The target is an NAD(P)-binding domain-containing protein from Chelicerata.

Target sequence: MSSIKKIVIFGATGNTGLATVAKAIAQGFEVTAFVRDQTKLPDDLKVASVVVGDVTNADDVDKAVQGQDAVVVVLGTRTNLGPTTVMSDGTRNIVESMKKHGIKRISVCLSAFLFWKPDAIPPPVINVHEDHLRMETIIKESGLDWVILCPPHIDNADGKGEYKLVKEQGAGPKISKHDLGDALLKVLNTDEWLHTRVGMGY

Starting nanobody, numbered sequentially along the chain: EVQLVESGGGLVQPGGSLRLSCVGSGRTGSINTDGWYRQAPGQEPEFLARIDSSGDIKYADSVKGRFTISRDLAKSTVYLQMDYLKPEDTAVYYCNAFDPGQVNFAWGQGTQVTVSS

Here is the predicted structure of the unmutated complex.
């Protein structure tokens, strides 16, 4: 197994994305942050590289993926809960670029809602959930060395430094963004979780 | 951000009743979609009931007729009245809220309900 040193993080300026970037720097990764707006990266986050672009633009994605050891995907829609394919379109571009450049390792943040029965999905998030289902299909069919992280409610609390990871089921009602960021990185350095959906929580 | 605290759980005999409360804080004044879920050990959360921002209510088939959701907007509180409790109702009960003003979900920490026979 090759050592994972260089990573690109998509969704780097989202709430979880920023926490993941911070964890990655602290753990010694060479981080490329893919951002739509570079001014949303705090100056005190000393990433190795910044790629400014749109995840739905295949050429922008390709610039960011080339030369990386692994990819971390933490895409979101922020406050937009309407119908969307932005996350799945971006994921398709990421997967195609990874295949093109022979890069196999990817961790993707989706949701514990993937474990829930369809009628339990809260109506306000159904459109985001449907785009997560499209992302899951793209990732599972990619042929990559993927791990899908399925967090419960993500809060802004300080990380506890200890959390559960469980294959194919939920593991608690919430997790801090900092511990989720740690989990997204942790799964890159082991084969234990390959090709599984990983629940987490306290 | 919205924060939720459940209370009212406890130990009850089969056939008994409990009323759960979910007190919220940090709301923006928007009327939320509020719901109740439960999780038994080793199982995924089960949807029980919700009341949306328009006041429309939905129940899971497993609890329809036994559980009643209500809310008091002035107290920022959502209730789950649980009647005719059975041992299979034993679980940790969670409330959640979606605040459309913040576009934000919140979950409580849960309250244990144990129905012993």
């Amino acid at each position: 197994m090759s050592s994972i040193k260089k990573i690109v993080i998509f969704g780097a300026t989202g709430n979880t994305g920023l926490a993941t970037v911070a964890k990655a720097i602290a753990q010694g990764f060479e981080v490329t942050a893919f951002v739509r707006d570079q001014t949303k990266l705090p100056d005190d986050l000393k990433v190795a590289s910044v790629v400014v672009g749109d995840v739905t633009n295949a050429d922008d994605v390709d610039k960011a993926v080339q030369g990386q050891d692994a990819v971390v995907v933490v895409l979101g829609t922020r406050t937009n809960l309407g119908p969307t394919t932005v996350m799945s379109d971006g994921t398709r571009n990421i997967v195609e670029s990874m295949k093109k450049h022979g890069i196999k390792r990817i961790s993707v943040c989706l949701s514990a809602f993937l474990f829930w029965k369809p009628d339990a999905i809260p109506p306000p998030v159904i459109n985001v959930h449907e785009d997560h289902l499209r992302m899951e299909t793209i990732i599972k069919e990619s042929g990559l060395d993927w791990v899908i992280l399925c967090p419960p409610h993500i809060d802004n609390a300080d990380g506890k430094g200890e959390y559960k990871l469980v294959k194919e089921q939920g593991a608690g009602p919430k997790i801090s963004k900092h511990d989720l960021g740690d989990a997204l990185l942790k799964v890159l350095n082991t084969d234990e979780w390959l090709h599984t959906r990983v629940g987490m929580g306290y | 951000e919205v924060q939720l605290v459940e209370s009212g759980g406890g130990l009850v005999q089969p056939g008994g009743s409990l009323r759960l409360s979910c007190v919220g804080s940090g709301r923006t004044g928007s009327i939320n979609t509020d719901g109740w879920y439960r999780q038994a050990p080793g199982q995924e959360p089960e949807f029980l009931a919700r009341i949306d921002s328009s006041g429309d209510i939905k129940y899971a088939d497993s609890v329809k007729g036994r559980f009643t959701i209500s809310r008091d907007l002035a107290k920022s509180t959502v209730y789950l009245q649980m009647d005719y409790l059975k041992p299979e109702d034993t679980a940790v009960y969670y409330c959640n809220a979606f605040d459309p003003g913040q576009v934000n979900f919140a979950w409580g920490q849960g309250t244990q309900v144990t129905v012993s026979s």

Every structure and every change in binding we discuss is a computational prediction, not an experimental observation.

## F98V in CDR3

According to the structural model, F98V decreases binding to the target. We are trading an aromatic ring in the binder for a small, branched side chain. Neither version can be placed reliably on the target, so we have no contacts to explain the loss. The parent, meaning our best design so far, remains the starting sequence.

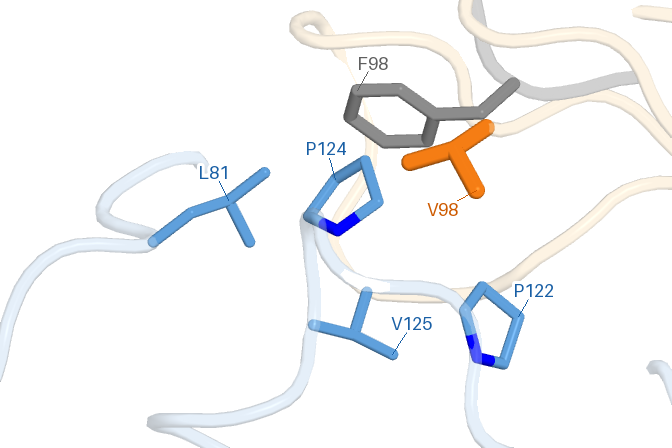
F98V near target Leu81, Pro122, Pro124 and Val125, with the old side chain in gray, the new one in orange and target residues in blue. The close-ups each come from a single predicted structure, whose polar contacts are dashed; the discussion ignores those that don't recur across predictions.

## N32T in CDR1

Per the model, binding after N32T moves upward relative to the parent. We also get a credible picture of the complex, which we lacked with Asn32. Yet the binder's Thr32 makes no lasting contact with the target. Threonine branches close to the backbone and may help shape CDR1, but that is only an inference. This variant becomes the parent.

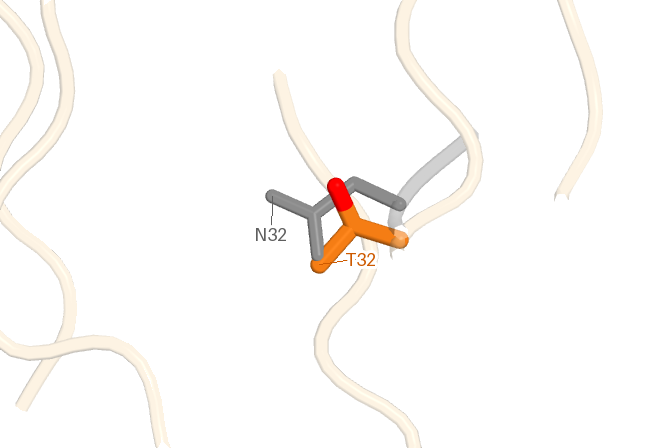
N32T, with no target residue close enough to be drawn.

## S53Y in CDR2

Within the binder, the S53Y change decreases its predicted affinity for the target. Ser53 has no consistent partner on the target, and with a large aromatic ring in its place, the binder's position becomes uncertain again. No lost contact accounts for this, though the ring may be awkward for CDR2 to accommodate. We keep serine.

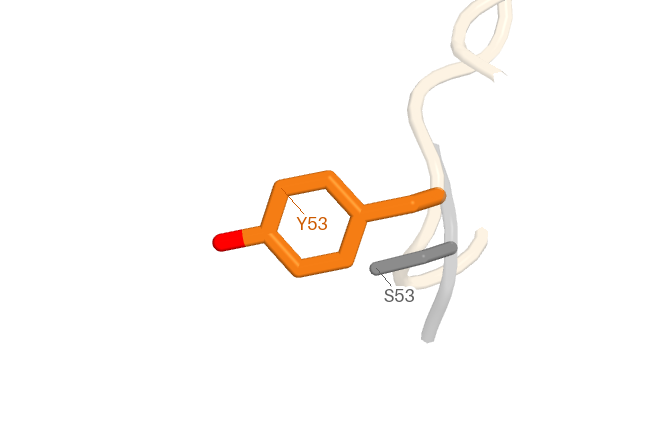
S53Y, with no target residue near enough to show.

## F105L in CDR3

According to the structural model, F105L greatly increases binding. The binder's Phe105 lies against Pro122, Pro124 and Val125, in a nonpolar loop of the target, whereas Leu105 rests against Pro122 alone.

Notice that the prediction improves even as this residue touches less of the target. Leucine is still hydrophobic, but it is smaller and more flexible than a flat ring, so perhaps it lets the surrounding surfaces fit together better. We carry Leu105 forward.

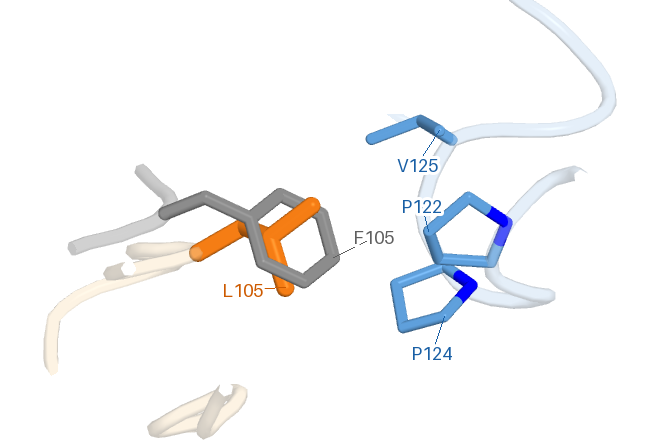
F105L beside target Pro122, Pro124 and Val125.

## V103T in CDR3

Per the model, binding after V103T moves downward. The binder's Val103 sits against Thr79 and Leu81, in another target loop, and Thr103 reaches the same pair. The two side chains have nearly the same shape, but threonine replaces a methyl group with a hydroxyl. A polar group so close to the backbone may be a poor neighbor for the target's leucine. The parent stays as it is.

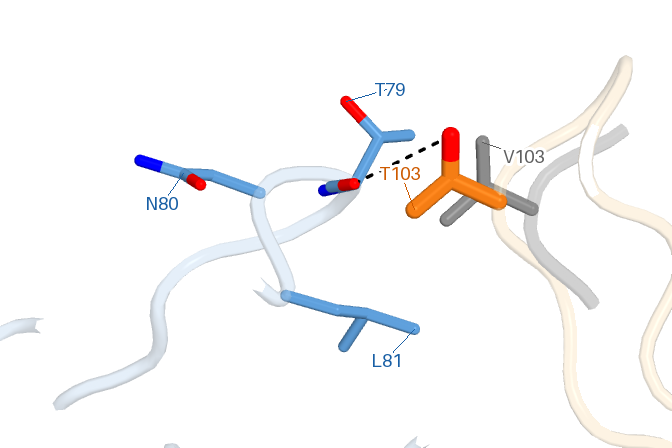
V103T with target Thr79, Asn80 and Leu81.

## F98Y in CDR3

Within the binder, the F98Y change sharply decreases its predicted affinity. In the current parent we can see what Phe98 does: it touches target Leu81 and Pro124, bridging the two loops we have just met. Tyrosine adds only a hydroxyl, yet the model can no longer settle on how the proteins meet. That hydroxyl may lack either room or a hydrogen-bonding partner between these nonpolar residues. We retain Phe98.

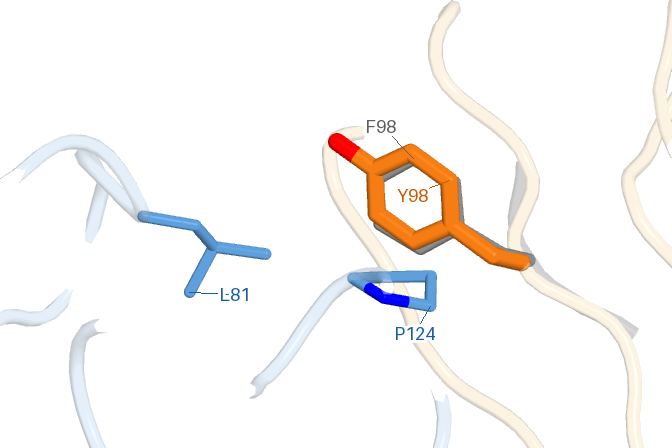
F98Y next to target Leu81 and Pro124.

## R50K in CDR2

According to the structural model, R50K greatly decreases binding. The binder's Arg50 leans against target Pro123, while the lysine variant has no dependable placement. Both side chains are positive, so charge alone is apparently not enough. Arginine reaches farther and ends in a flat guanidinium group, which may make a better surface for a proline ring. Arg50 stays.

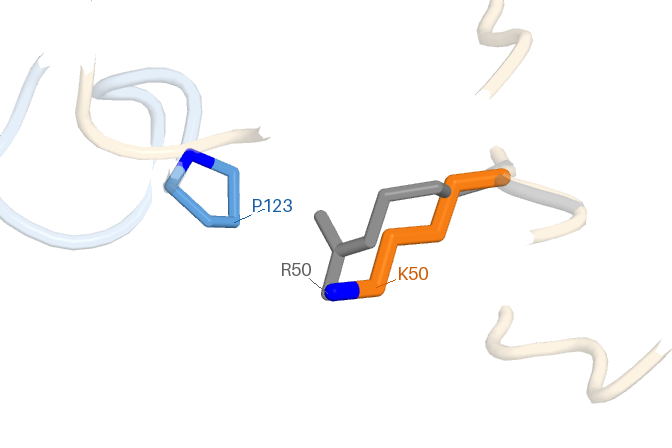
R50K near target Pro123, with the variant laid onto the earlier design's pose.

## F98W in CDR3

Per the model, binding after F98W moves steeply downward. Phenylalanine fits against target Leu81 and Pro124, but with the larger tryptophan the arrangement of the complex becomes unclear. Valine, tyrosine and tryptophan have now all fared worse here, although valine was tried in an earlier parent. Together they suggest a site that needs a nonpolar ring of just about phenylalanine's size. We leave the parent unchanged.

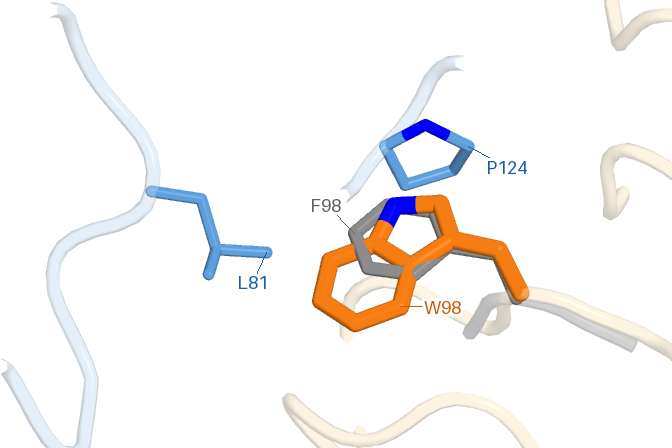
F98W alongside target Leu81 and Pro124.

## V103K in CDR3

Within the binder, the V103K change increases its predicted affinity. Valine is in firm contact with target Thr79 and Leu81, and lysine only grazes them, so the contacts do not explain the gain. One possibility is that lysine offers its hydrocarbon stem to this patch while holding its charged tip out in water. Threonine, with its polar group close in, could not do that. This variant is our new parent.

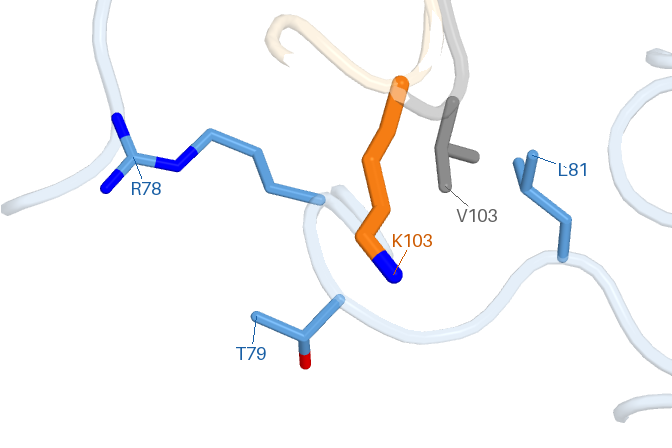
V103K with target Arg78, Thr79 and Leu81.

## T33L, D34W, D56S and Q102E across the CDRs

According to the structural model, T33L, D34W, D56S and Q102E together increase binding. None of the four original binder residues holds a contact with the target. Afterward, Leu33 in CDR1 nestles against target Pro123 and Pro124, a natural pairing of nonpolar surfaces. Trp34 in CDR1, Ser56 in CDR2 and Glu102 in CDR3 still have no regular partner there.

It is tempting to credit the leucine, but no variant tests it alone, and the others could act through loop shape or charge. We carry all four forward.

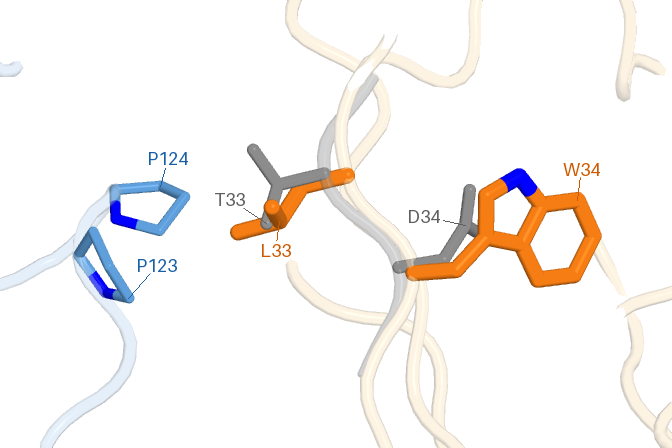
T33L and D34W, shown with target Pro123 and Pro124.

## N96I at the base of CDR3

Per the model, binding after N96I moves downward. The binder's Asn96 just brushes target Pro122, and isoleucine does no more. Elsewhere, framework Tyr37 picks up a contact with target Ala120, but that brings no net benefit. The contacts leave this result unexplained, though asparagine may help support the loop from within the binder. We keep Asn96.

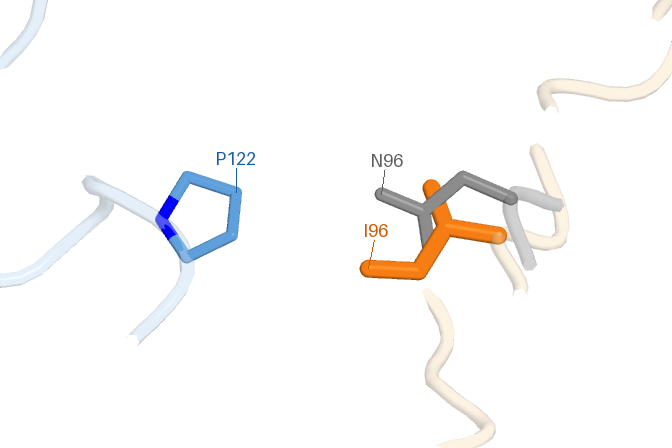
N96I near target Pro122.

## G101K in CDR3

Within the binder, the G101K change does not appreciably alter its predicted affinity. Neither glycine nor lysine keeps hold of any target residue. The position seems to tolerate a long, charged side chain, perhaps because it can point into water. With nothing clearly gained, the parent keeps Gly101.

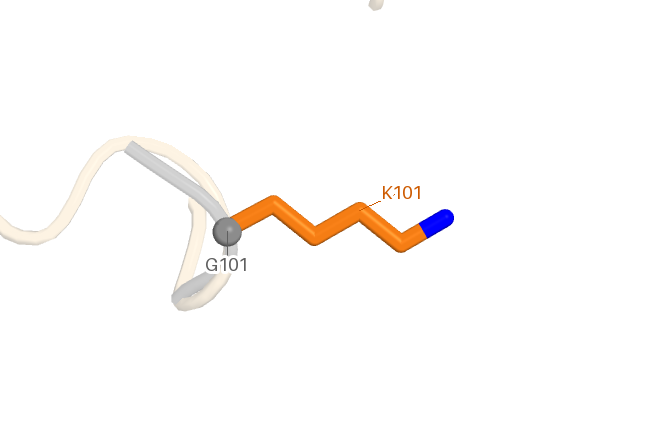
G101K, with no target residue within drawing range.

## P100D, G101K and N104E in CDR3

According to the structural model, P100D, G101K and N104E together increase binding. Binder positions 100 and 101 have no persistent target contact before or after. Asn104 lightly touches His153, on a strand of the target, and Glu104 gives up even that.

So no new contact at these positions explains the improvement. Removing a proline and a glycine while adding charges could change the shape the loop prefers. G101K alone made little difference, which points to the other mutations or to the combination, but we cannot separate them further. All three enter the parent.

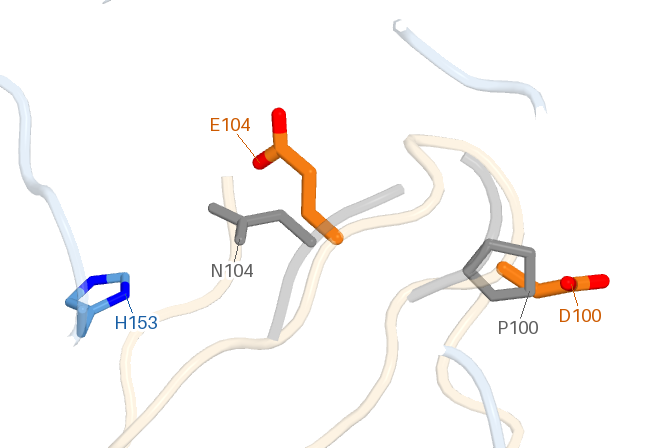
N104E and P100D, shown with target His153.

## K103R in CDR3

Per the model, binding after K103R moves neither up nor down to any clear degree. In this parent, the binder's Lys103 lies fully against target Thr79 and Leu81, and arginine does the same. Both have a long stem with a positive tip, which fits our earlier reading of this site. Recall that at binder position 50 these two residues were far from interchangeable. We stay with Lys103.

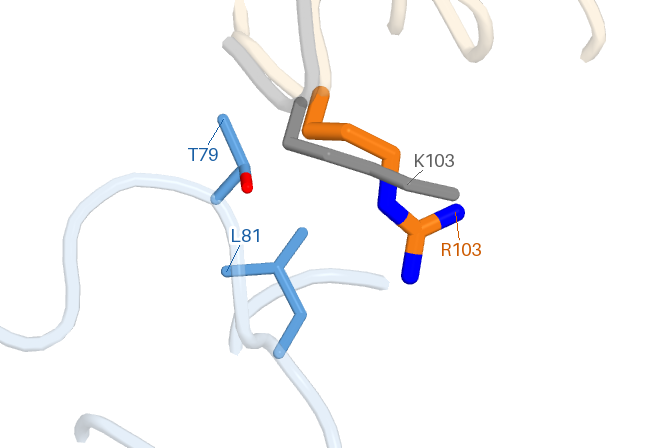
K103R beside target Thr79 and Leu81.

## S30G in CDR1

Within the binder, the S30G change leaves its predicted affinity about the same. Ser30 has no sustained contact with the target, and neither does glycine, so removing this small side chain appears to cost little. The parent keeps serine.

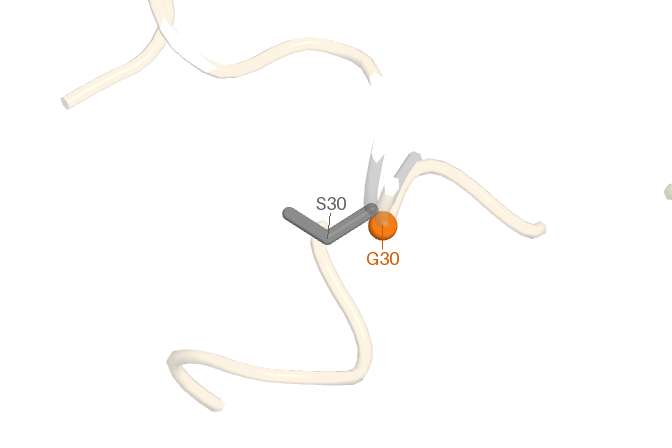
S30G, with no target residue close enough to appear.

## The overall best design

Our best design is the variant that introduced P100D, G101K and N104E, and it also carries N32T, T33L, D34W, D56S, Q102E, V103K and F105L. It is predicted to bind far better than the starting nanobody, and its interface is modelled with confidence.

Final sequence: EVQLVESGGGLVQPGGSLRLSCVGSGRTGSITLWGWYRQAPGQEPEFLARIDSSGSIKYADSVKGRFTISRDLAKSTVYLQMDYLKPEDTAVYYCNAFDDKEKELAWGQGTQVTVSS

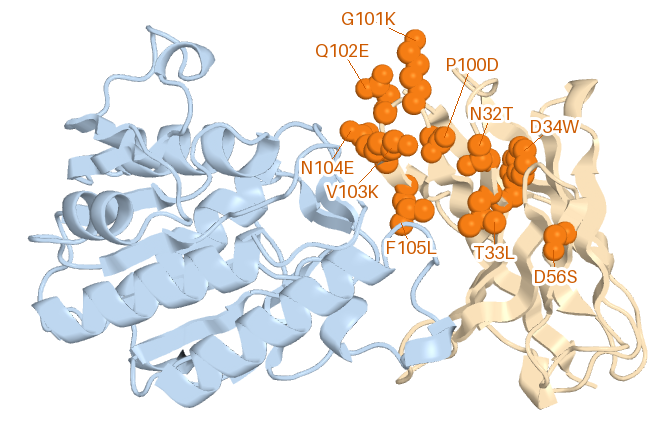
The whole final complex, with the target in pale blue, the binder in pale orange and the side chains that differ from the start as orange spheres.

So what does this target want? The predictions favor a closely fitted, largely nonpolar surface around its loop from Pro122 to Val125. The binder's Leu33 covers Pro123 and Pro124, Arg50 meets Pro123, and Leu105 now reaches both Pro122 and Val125. Phe98 spans target Pro124 and Leu81, while Lys103 lies along Thr79 and Leu81.

The binder's framework supplies the rest. Trp107 contacts target Phe113, Trp116, Pro122 and His153. Tyr37 and Pro45 also meet Trp116, Phe47 meets Ala120, and Tyr94 meets Pro173. The binder's Glu44 rests against target Phe115 and hydrogen-bonds to the backbone of Gly170. None of these framework residues was varied, so we do not know whether other side chains would serve better.

For the binder positions we did vary, the predictions favor phenylalanine at 98, arginine at 50, leucine over phenylalanine at 105, and lysine or arginine at 103. Leucine suits position 33, though its support comes from a group of mutations. They also favor Thr32 and the charged CDR3 combination, whose newly introduced residues hold no lasting target contact. They argue against shrinking or enlarging Phe98, and against lysine at 50, tyrosine at 53, isoleucine at 96 and threonine at 103. Against this target, the predictions favor side chains of well-matched size and shape over simply adding bulk or contacts.